# Fitting an antibody around a tryptophan on an MmcQ/YjbR protein

A tryptophan sits at the end of a strand, just ahead of a glycine, a lysine and an arginine. It belongs to our target, an MmcQ/YjbR family DNA-binding protein from Actinomycetes, and both chains of an antibody Fv touch it. All structures and outcomes here are computed predictions, with no binding measurements behind them.

Target: MITEDTARELALALPGAIEQDHHGFPSFRVNGRIFATLPQPDRLRAMLDEPEIRTAASEHPEACTEYYWGKRLACVEIDLAGTDAELVRDLLAQAWEHQAHR

Starting antibody: VH: QVQLVQSGAEVKKPGSSVKVSCKASGGIFSNYLFNWVRQAPGQGLEWMGGIVVEYDAKNYAQKFQGRVTITADKSTSTAYMELSSLRSEDTAVYYCARQELGTVDPTPNAIVWGQGTTVTVSS VL: QSVLTQPPSASGTPGQRVTISCSGSSSNIEDLVMNWYQQLPGTAPKLLIYDNEPDNSGVPDRFSGSKSGTSASLAISGLQSEDEADYYCAALDDIEYDSVFGGGIKLTVL

This is the structural model for those sequences.
């Protein structure tokens, strides 16, 4: 279990990361692009690519779930109550990598 | 069968407001993203805004910012779009459309449209 | 806001393949969900292509979508008279939750 504040700290520790409001909930951005959001205090979304989303959900089913936007596999949703800081740090770093180099 | 049924046609005076409803049946209403799209006579489709029901997260096209309010009522499974300060150029057919978000398997009908609501603004 | 540009019209003959284009004003159309809609006169739009893949609910296989760089395309093979309609591209940002439509293209089947 980790807190919203811990998840926020882990996201903001990434180079160039800033927090910004996203339609009423926090987003974390690098170079203006969202790599993670906190739609609820216990739910974190990380903008991974499709293989990474499927791997995270397969390897960590108690905490990680595939999240769909219609037919599109859009991100991984992470239950902060069912995870630890090491996994969250890892997933956030992966999401940051995809967005930072565009 | 997911269906969207919109409220009936309306005739309005300039300067007034209109509120169009869009009732969803089937599926899980909290999982829906609703979009509102209008089409003036002989014109193309124009996105007005949308709402993610689960989070009450709203986004409006810049053109309509300040005049449009989009809401959802989970108890009646109904989305609403209200457009204020109506002008003659707001005469159009107004559509709601929805797609599913969430952690369930995707459905074969990615986006479903309502039948449209004609709003006529005239003196 | 992004702008999607479509030619105002296109035409083809029965049995032919026609390709309808949609051009974005931004350099990153690849990052967006690109949809295609068919609209018959007097009806609501119908989804044909979701994120470059056919919608699975009864869309004929002769409709296909693709995108590359700053553009998206709808291809219709084996053109039929009932394909005469207006066609719209739309871009959806599934992270920012915003959308934009192209101006539409009227397809005439000669």
């Amino acid at each position: 279990m980790i807190t919203e504040d811990t998840a926020r700290e882990l996201a903001l520790a990434l180079p160039g990361a800033i927090e910004q409001d996203h339609h009423g909930f926090p987003s974390f951005r690098v170079n203006g692009r969202i790599f993670a959001t906190l739609p609820q205090p216990d739910r974190l979304r990380a903008m991974l690519d499709e293989p990474e989303i499927r791997t995270a959900a397969s390897e960590h089913p108690e905490a990680c779930t595939e999240y769909y936007w219609g037919k599109r596999l859009a991100c991984v949703e992470i239950d902060l109550a069912g995870t630890d800081a090491e996994l969250v740090r890892d997933l956030l770093a992966q999401a940051w990598e995809h967005q930072a180099h565009r | 069968q997911v269906q969207l049924v919109q409220s009936g046609a309306e005739v309005k005076k300039p300067g007034s407001s209109v509120k169009v409803s869009c009732k969803a049946s089937g599926g899980i209403f909290s999982n829906y993203l609703f979009n509102w799209v209008r089409q003036a006579p002989g014109q193309g489709l124009e996105w007005m805004g949308g709402i993610v029901v689960e989070y009450d997260a709203k986004n409006y096209a810049q053109k309509f910012q300040g005049r449009v309010t989009i809401t959802a009522d989970k108890s009646t499974s109904t989305a609403y779009m209200e457009l204020s300060s109506l002008r003659s150029e707001d005469t159009a057919v107004y559509y709601c459309a929805r797609q599913e978000l969430g952690t369930v398997d995707p459905t074969p009908n990615a986006i479903v449209w309502g039948q449209g609501t004609t709003v006529t603004v005239s003196s | 806001q992004s702008v999607l540009t479509q030619p105002p019209s296109a035409s083809g003959t029965p049995g032919q393949r026609v390709t309808i284009s949609c051009s974005g004003s931004s350099s990153n159309i690849e990052d967006l969900v690109m949809n295609w809609y068919q609209q018959l006169p007097g009806t609501a739009p119908k989804l044909l292509i979701y994120d470059n893949e056919p919608d699975n609910s009864g869309v004929p296989d002769r409709f296909s979508g693709s995108k590359s760089g700053t553009s998206a395309s709808l291809a219709i093979s084996g053109l039929q008279s009932e394909d005469e309609a207006d066609y719209y591209c739309a871009a959806l940002d599934d992270i920012e939750y915003d959308s934009v439509f192209g101006g539409g293209i009227k397809l005439t089947v000669l």

Numbering is sequential along each chain, and each mutant is built on and compared with the running best.

## Heavy-chain p.Tyr55Leu

Problem: How does leucine compare with tyrosine in CDR-H2?

Solution: The mutant is predicted to bind more tightly and becomes the running best. Leucine keeps tyrosine's packing against target Phe25, Pro39 and Gln40 but loses its contact with Arg45, hydrogen bond included. A compact hydrophobic side chain may suit this partly nonpolar patch.

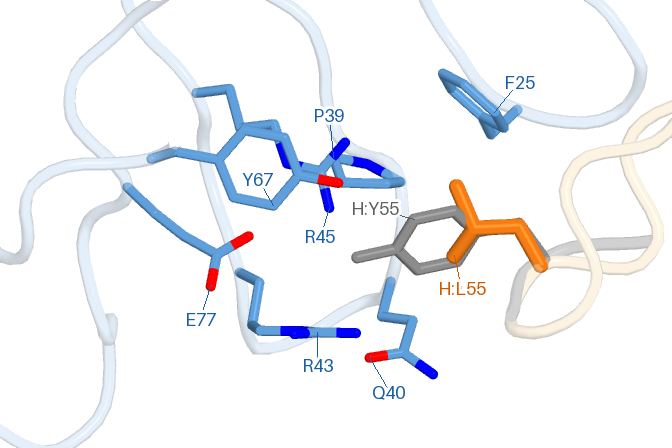
Heavy-chain p.Tyr55Leu, old side chain gray and new orange, with target residues including Phe25, Pro39, Gln40 and Arg45 in blue. Here and below, any dashes link polar atoms that lie close in one sampled model; a bond that most other predictions lack is treated as absent in the text.

## Heavy-chain p.Pro108Asp

Problem: What does aspartate do in place of this CDR-H3 proline?

Solution: It is superior by the score and is kept. Proline only grazes target Lys71 and aspartate has no stable partner. Light-chain Pro54 gains a backbone hydrogen bond to that lysine while other contacts disappear, leaving the cause unclear.

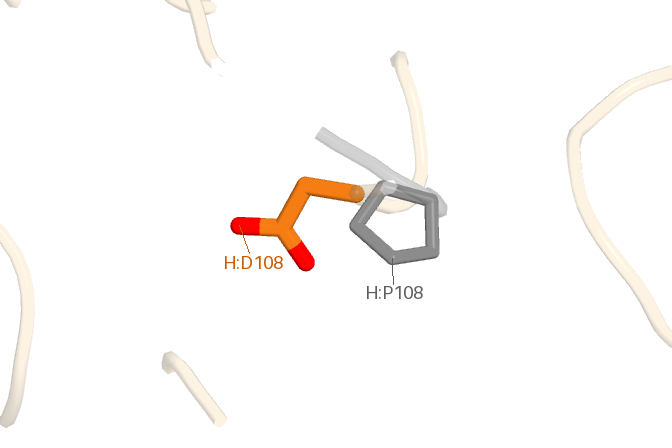
Heavy-chain p.Pro108Asp, with no target residue near enough to draw.

## Light-chain p.Glu30Asp and p.Tyr50His

Problem: How do a shorter acid and a smaller ring fare together?

Solution: Predicted binding weakens, so neither stays. Position 30 loses its faint touch on target Arg72. Tyrosine hydrogen-bonds to the target's Trp69 backbone and lies against Gly70 and Lys71, whereas histidine bonds and packs only with Lys71. The two effects cannot be separated.

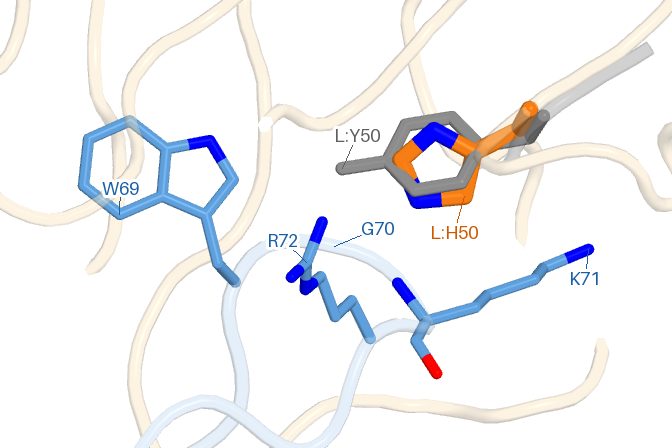
Light-chain p.Tyr50His beside target Trp69, Gly70, Lys71 and Arg72.

## Heavy-chain p.Gly102Ser

Problem: What happens when this CDR-H3 glycine becomes serine?

Solution: The mutant is far inferior by the score, and glycine stays. The backbone hydrogen bond with target Tyr68 survives, but neighbouring packing rearranges. The loop may depend on a conformation that glycine adopts more easily.

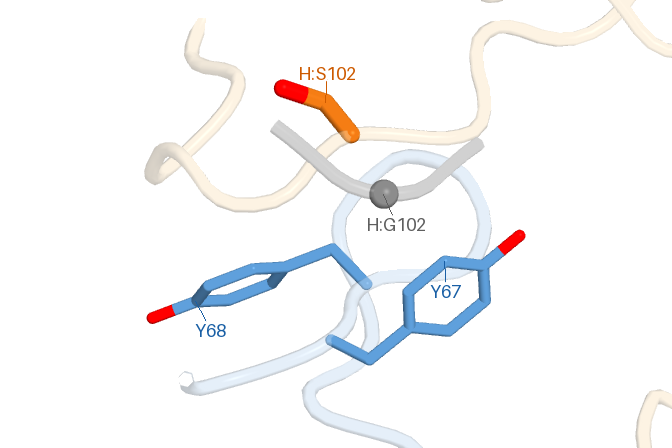
Heavy-chain p.Gly102Ser with target Tyr67 and Tyr68.

## Light-chain p.Tyr97Val

Problem: How does valine serve in place of this CDR-L3 tyrosine?

Solution: This mutant is predicted to bind more weakly and is dropped. Tyrosine spans target His23, Phe25 and Trp69, while valine reaches only His23, probably because it is too short.

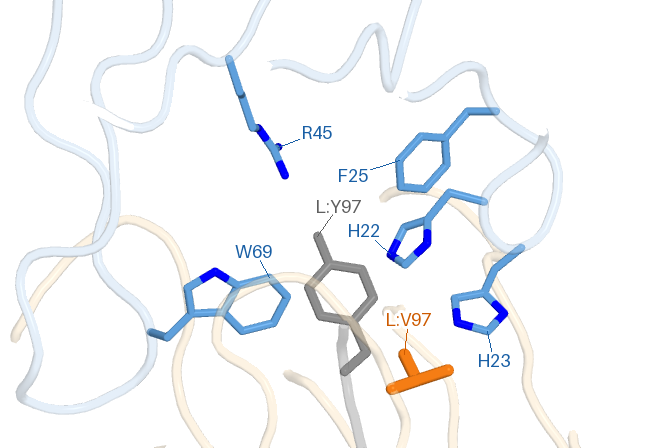
Light-chain p.Tyr97Val near target His23, Phe25 and Trp69.

## Heavy-chain p.Asn59Gly

Problem: What follows from trading this asparagine for glycine?

Solution: By the score, glycine is inferior, so asparagine remains. Its packing against target His23 mostly vanishes with the side chain, and a new contact from heavy-chain Ala57 apparently fails to compensate.

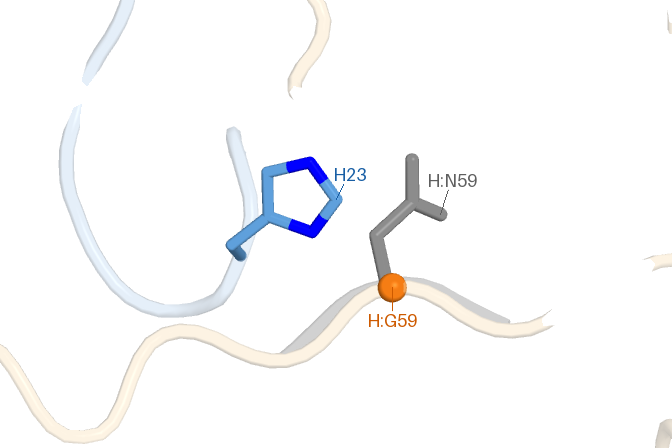
Heavy-chain p.Asn59Gly beside target His23.

## Light-chain p.Tyr97Met

Problem: What does methionine bring to position 97?

Solution: Predicted binding is about the same, and tyrosine stays. Methionine loses target Phe25 but holds His23 and Trp69. Set beside valine, this suggests that reaching the tryptophan matters more than having a ring.

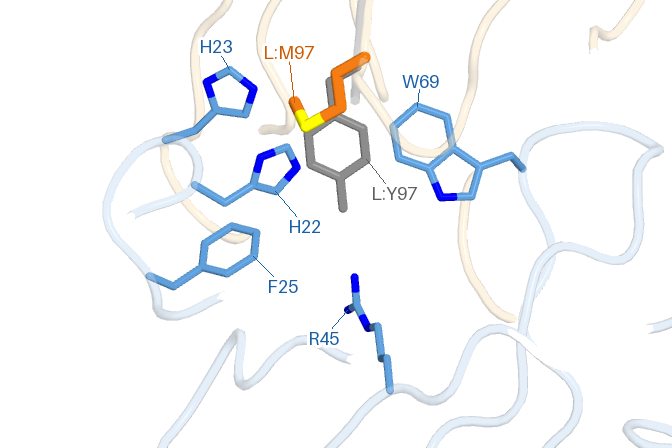
Light-chain p.Tyr97Met near target His23, Phe25 and Trp69.

## Heavy-chain p.Glu100Thr

Problem: How does threonine compare with this CDR-H3 glutamate?

Solution: They are roughly level by the score, so the running best stands. Both hydrogen-bond to target Gly70, backbone to backbone, which requires no charged side chain.

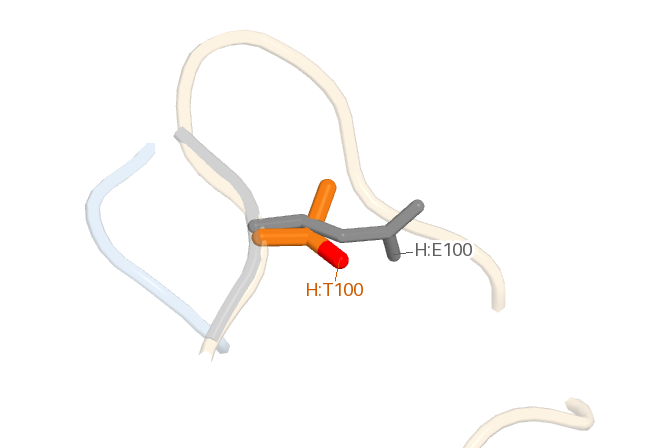
Heavy-chain p.Glu100Thr, with no target residue near enough to draw.

## Light-chain p.Glu96Ser

Problem: What if serine replaces this CDR-L3 glutamate?

Solution: The mutant is predicted to bind much more weakly and is discarded. The backbone hydrogen bond to target His23 persists, but the salt bridge with Arg29 goes. Short, neutral serine cannot supply that charge pairing, which likely explains the drop.

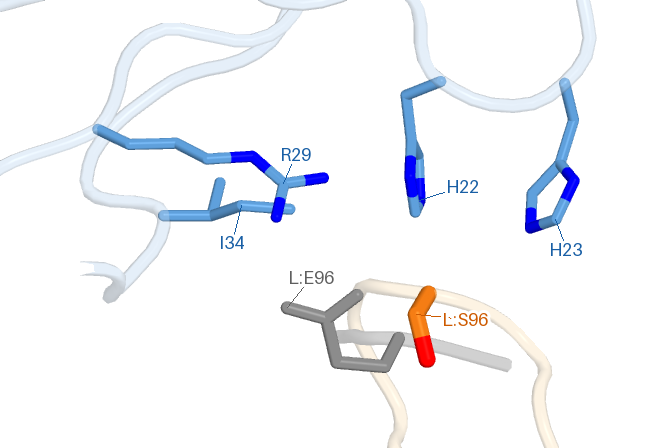
Light-chain p.Glu96Ser with target His22, His23, Arg29 and Ile34.

## Light-chain p.Tyr50Met

Problem: How does methionine fare at this framework position?

Solution: It is inferior by the score and is not kept. Tyrosine's hydrogen bond to the target's Trp69 backbone disappears, and methionine merely brushes Trp69, Gly70 and Lys71. A flexible chain without a hydroxyl seems a poor substitute.

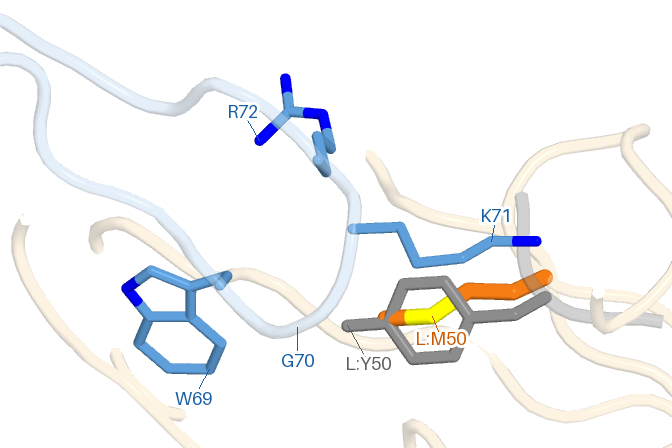
Light-chain p.Tyr50Met beside target Trp69, Gly70, Lys71 and Arg72.

## Light-chain p.Asn56Gln

Problem: What does lengthening asparagine to glutamine do in CDR-L2?

Solution: Modelled binding is weaker, and asparagine stays. Either residue just skims target Lys71. Light-chain Asp55 gains a salt bridge to that lysine while heavy-chain Leu101 leaves target Tyr67, so the contacts offer no clear explanation.

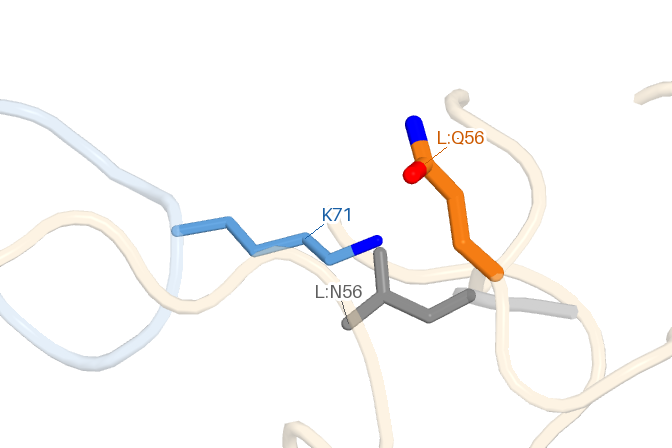
Light-chain p.Asn56Gln near target Lys71.

## Heavy-chain p.Gly102Val

Problem: How does valine compare with glycine at position 102?

Solution: Valine is far inferior by the score and is dropped. Glycine pairs with the backbone of target Tyr68, but the mutant cannot be placed reliably, so its contacts are unknown. Together with serine, it suggests that side chains are poorly tolerated here.

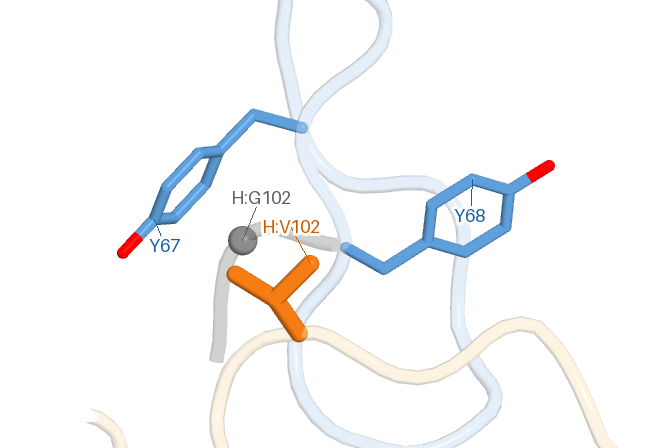
Heavy-chain p.Gly102Val with target Tyr67 and Tyr68.

## Light-chain p.Val33Ile and p.Asp94Pro

Problem: What comes of pairing isoleucine in CDR-L1 with proline in CDR-L3?

Solution: Tighter binding is predicted, and both carry forward. Isoleucine keeps valine's contact with target Arg72 and adds Trp69. Proline retains aspartate's packing on target Trp69 but gives up its salt bridge with Arg72. More nonpolar surroundings may suit the tryptophan, though neither mutation can be credited alone.

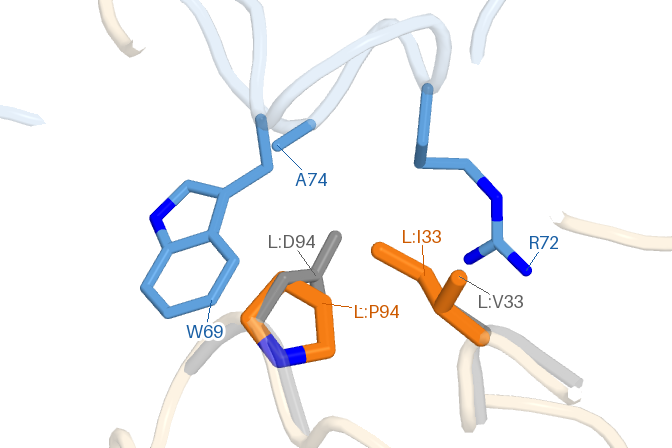
Light-chain p.Val33Ile and p.Asp94Pro with target Trp69, Arg72 and Ala74.

## Light-chain p.Tyr50Leu

Problem: What does leucine do at position 50?

Solution: Predicted binding is much weaker, so tyrosine remains. Leucine loses the hydrogen bond to target Trp69 and the packing on Gly70, and scarcely reaches Lys71. Tyrosine's ring and hydroxyl appear well matched to this turn.

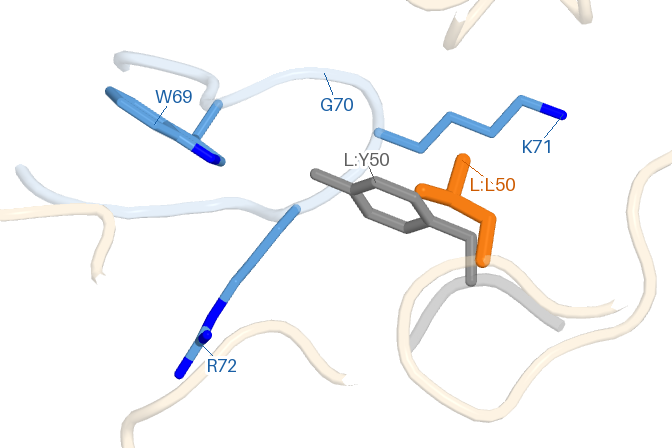
Light-chain p.Tyr50Leu beside target Trp69, Gly70, Lys71 and Arg72.

## Heavy-chain p.Asp105Pro

Problem: What happens when this CDR-H3 aspartate becomes proline?

Solution: Superior by the score, this mutant becomes the running best. Aspartate has no lasting target contact, whereas proline rests on target Tyr68, taking over from heavy-chain Val104. Proline rings often pack well against aromatics, and this one may also steady the loop.

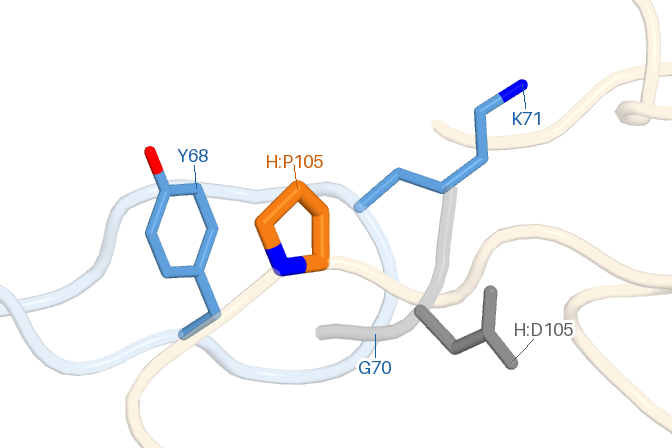
Heavy-chain p.Asp105Pro, with the old binder overlaid on the new pose, near target Tyr68, Gly70 and Lys71.

## Heavy-chain p.Glu54Gln

Problem: How does glutamine compare with this CDR-H2 glutamate?

Solution: Predicted binding hardly changes, and glutamate stays. Its salt bridge with target Arg43 gives way to glancing contacts with Gln40, Arg45 and Tyr67, suggesting that this charge pair adds little overall.

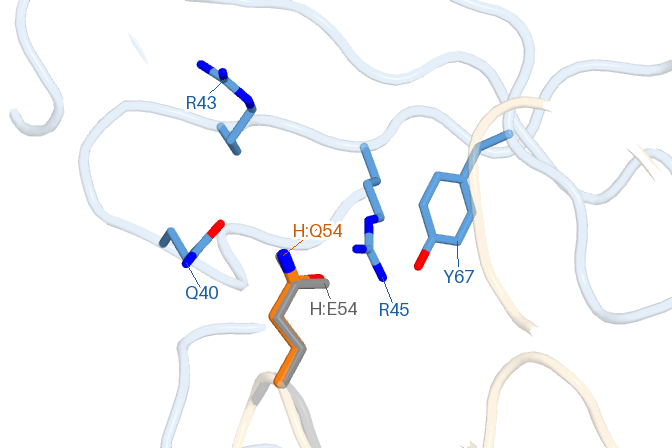
Heavy-chain p.Glu54Gln with target Gln40, Arg43, Arg45 and Tyr67.

## Heavy-chain p.Pro106Ala

Problem: What if alanine replaces the proline at position 106?

Solution: The mutant is predicted to bind more tightly and is kept. Proline lies against target Gly70 and Lys71. Alanine retains the Gly70 contact and adds a hydrogen bond between their backbones, plausibly using the amide hydrogen that proline lacks. Heavy-chain Thr107 and light-chain Asp55 also gain polar contacts with target Lys71.

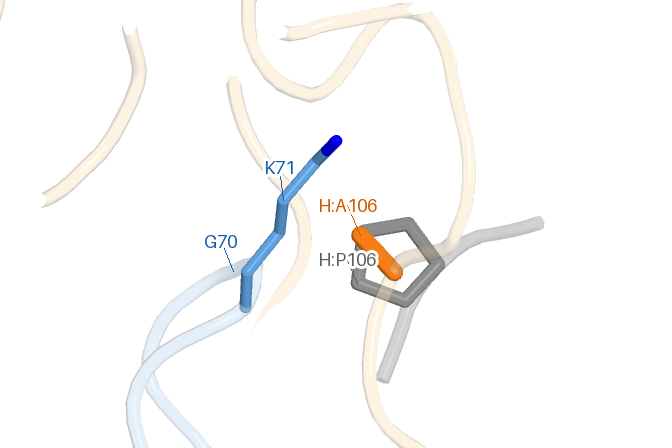
Heavy-chain p.Pro106Ala beside target Gly70 and Lys71.

## Heavy-chain p.Glu100Gln

Problem: What does glutamine do at position 100?

Solution: The score is essentially unchanged, and glutamate remains. As with threonine, the backbone hydrogen bond to target Gly70 persists, so the charge seems dispensable.

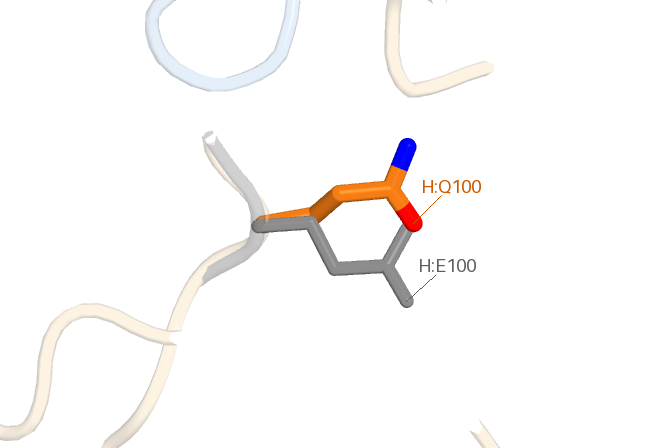
Heavy-chain p.Glu100Gln, with no target residue near enough to draw.

## What this target wants

The best design overall is far superior to the start by the score, with a confidently predicted interface. It carries heavy-chain p.Tyr55Leu, p.Asp105Pro, p.Pro106Ala and p.Pro108Asp, plus light-chain p.Val33Ile and p.Asp94Pro.

Final antibody: VH: QVQLVQSGAEVKKPGSSVKVSCKASGGIFSNYLFNWVRQAPGQGLEWMGGIVVELDAKNYAQKFQGRVTITADKSTSTAYMELSSLRSEDTAVYYCARQELGTVPATDNAIVWGQGTTVTVSS VL: QSVLTQPPSASGTPGQRVTISCSGSSSNIEDLIMNWYQQLPGTAPKLLIYDNEPDNSGVPDRFSGSKSGTSASLAISGLQSEDEADYYCAALDPIEYDSVFGGGIKLTVL

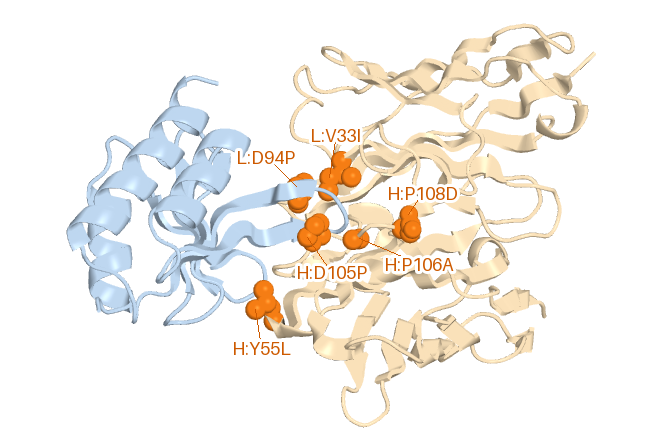
The final complex, target pale blue and binder pale orange, with side chains that differ from the start as orange spheres.

The predictions favor a close fit around target Tyr68 through Arg72. In the heavy chain, that means glycine at 102, proline at 105, a backbone free to hydrogen-bond at 106 and, for unclear reasons, aspartate over proline at 108. Position 100 is more permissive. Further away, heavy-chain Leu55 suits the target's Phe25 patch, and heavy-chain Asn59 covers target His23.

In the light chain, they favor tyrosine at 50, glutamate at 96 facing target Arg29, and a side chain at 97 long enough to reach target Trp69, with Ile33 and Pro94 supported as a pair. They argue against adding a side chain at heavy-chain 102, removing the one at heavy-chain 59, replacing light-chain Tyr50, or giving up the salt bridge to target Arg29.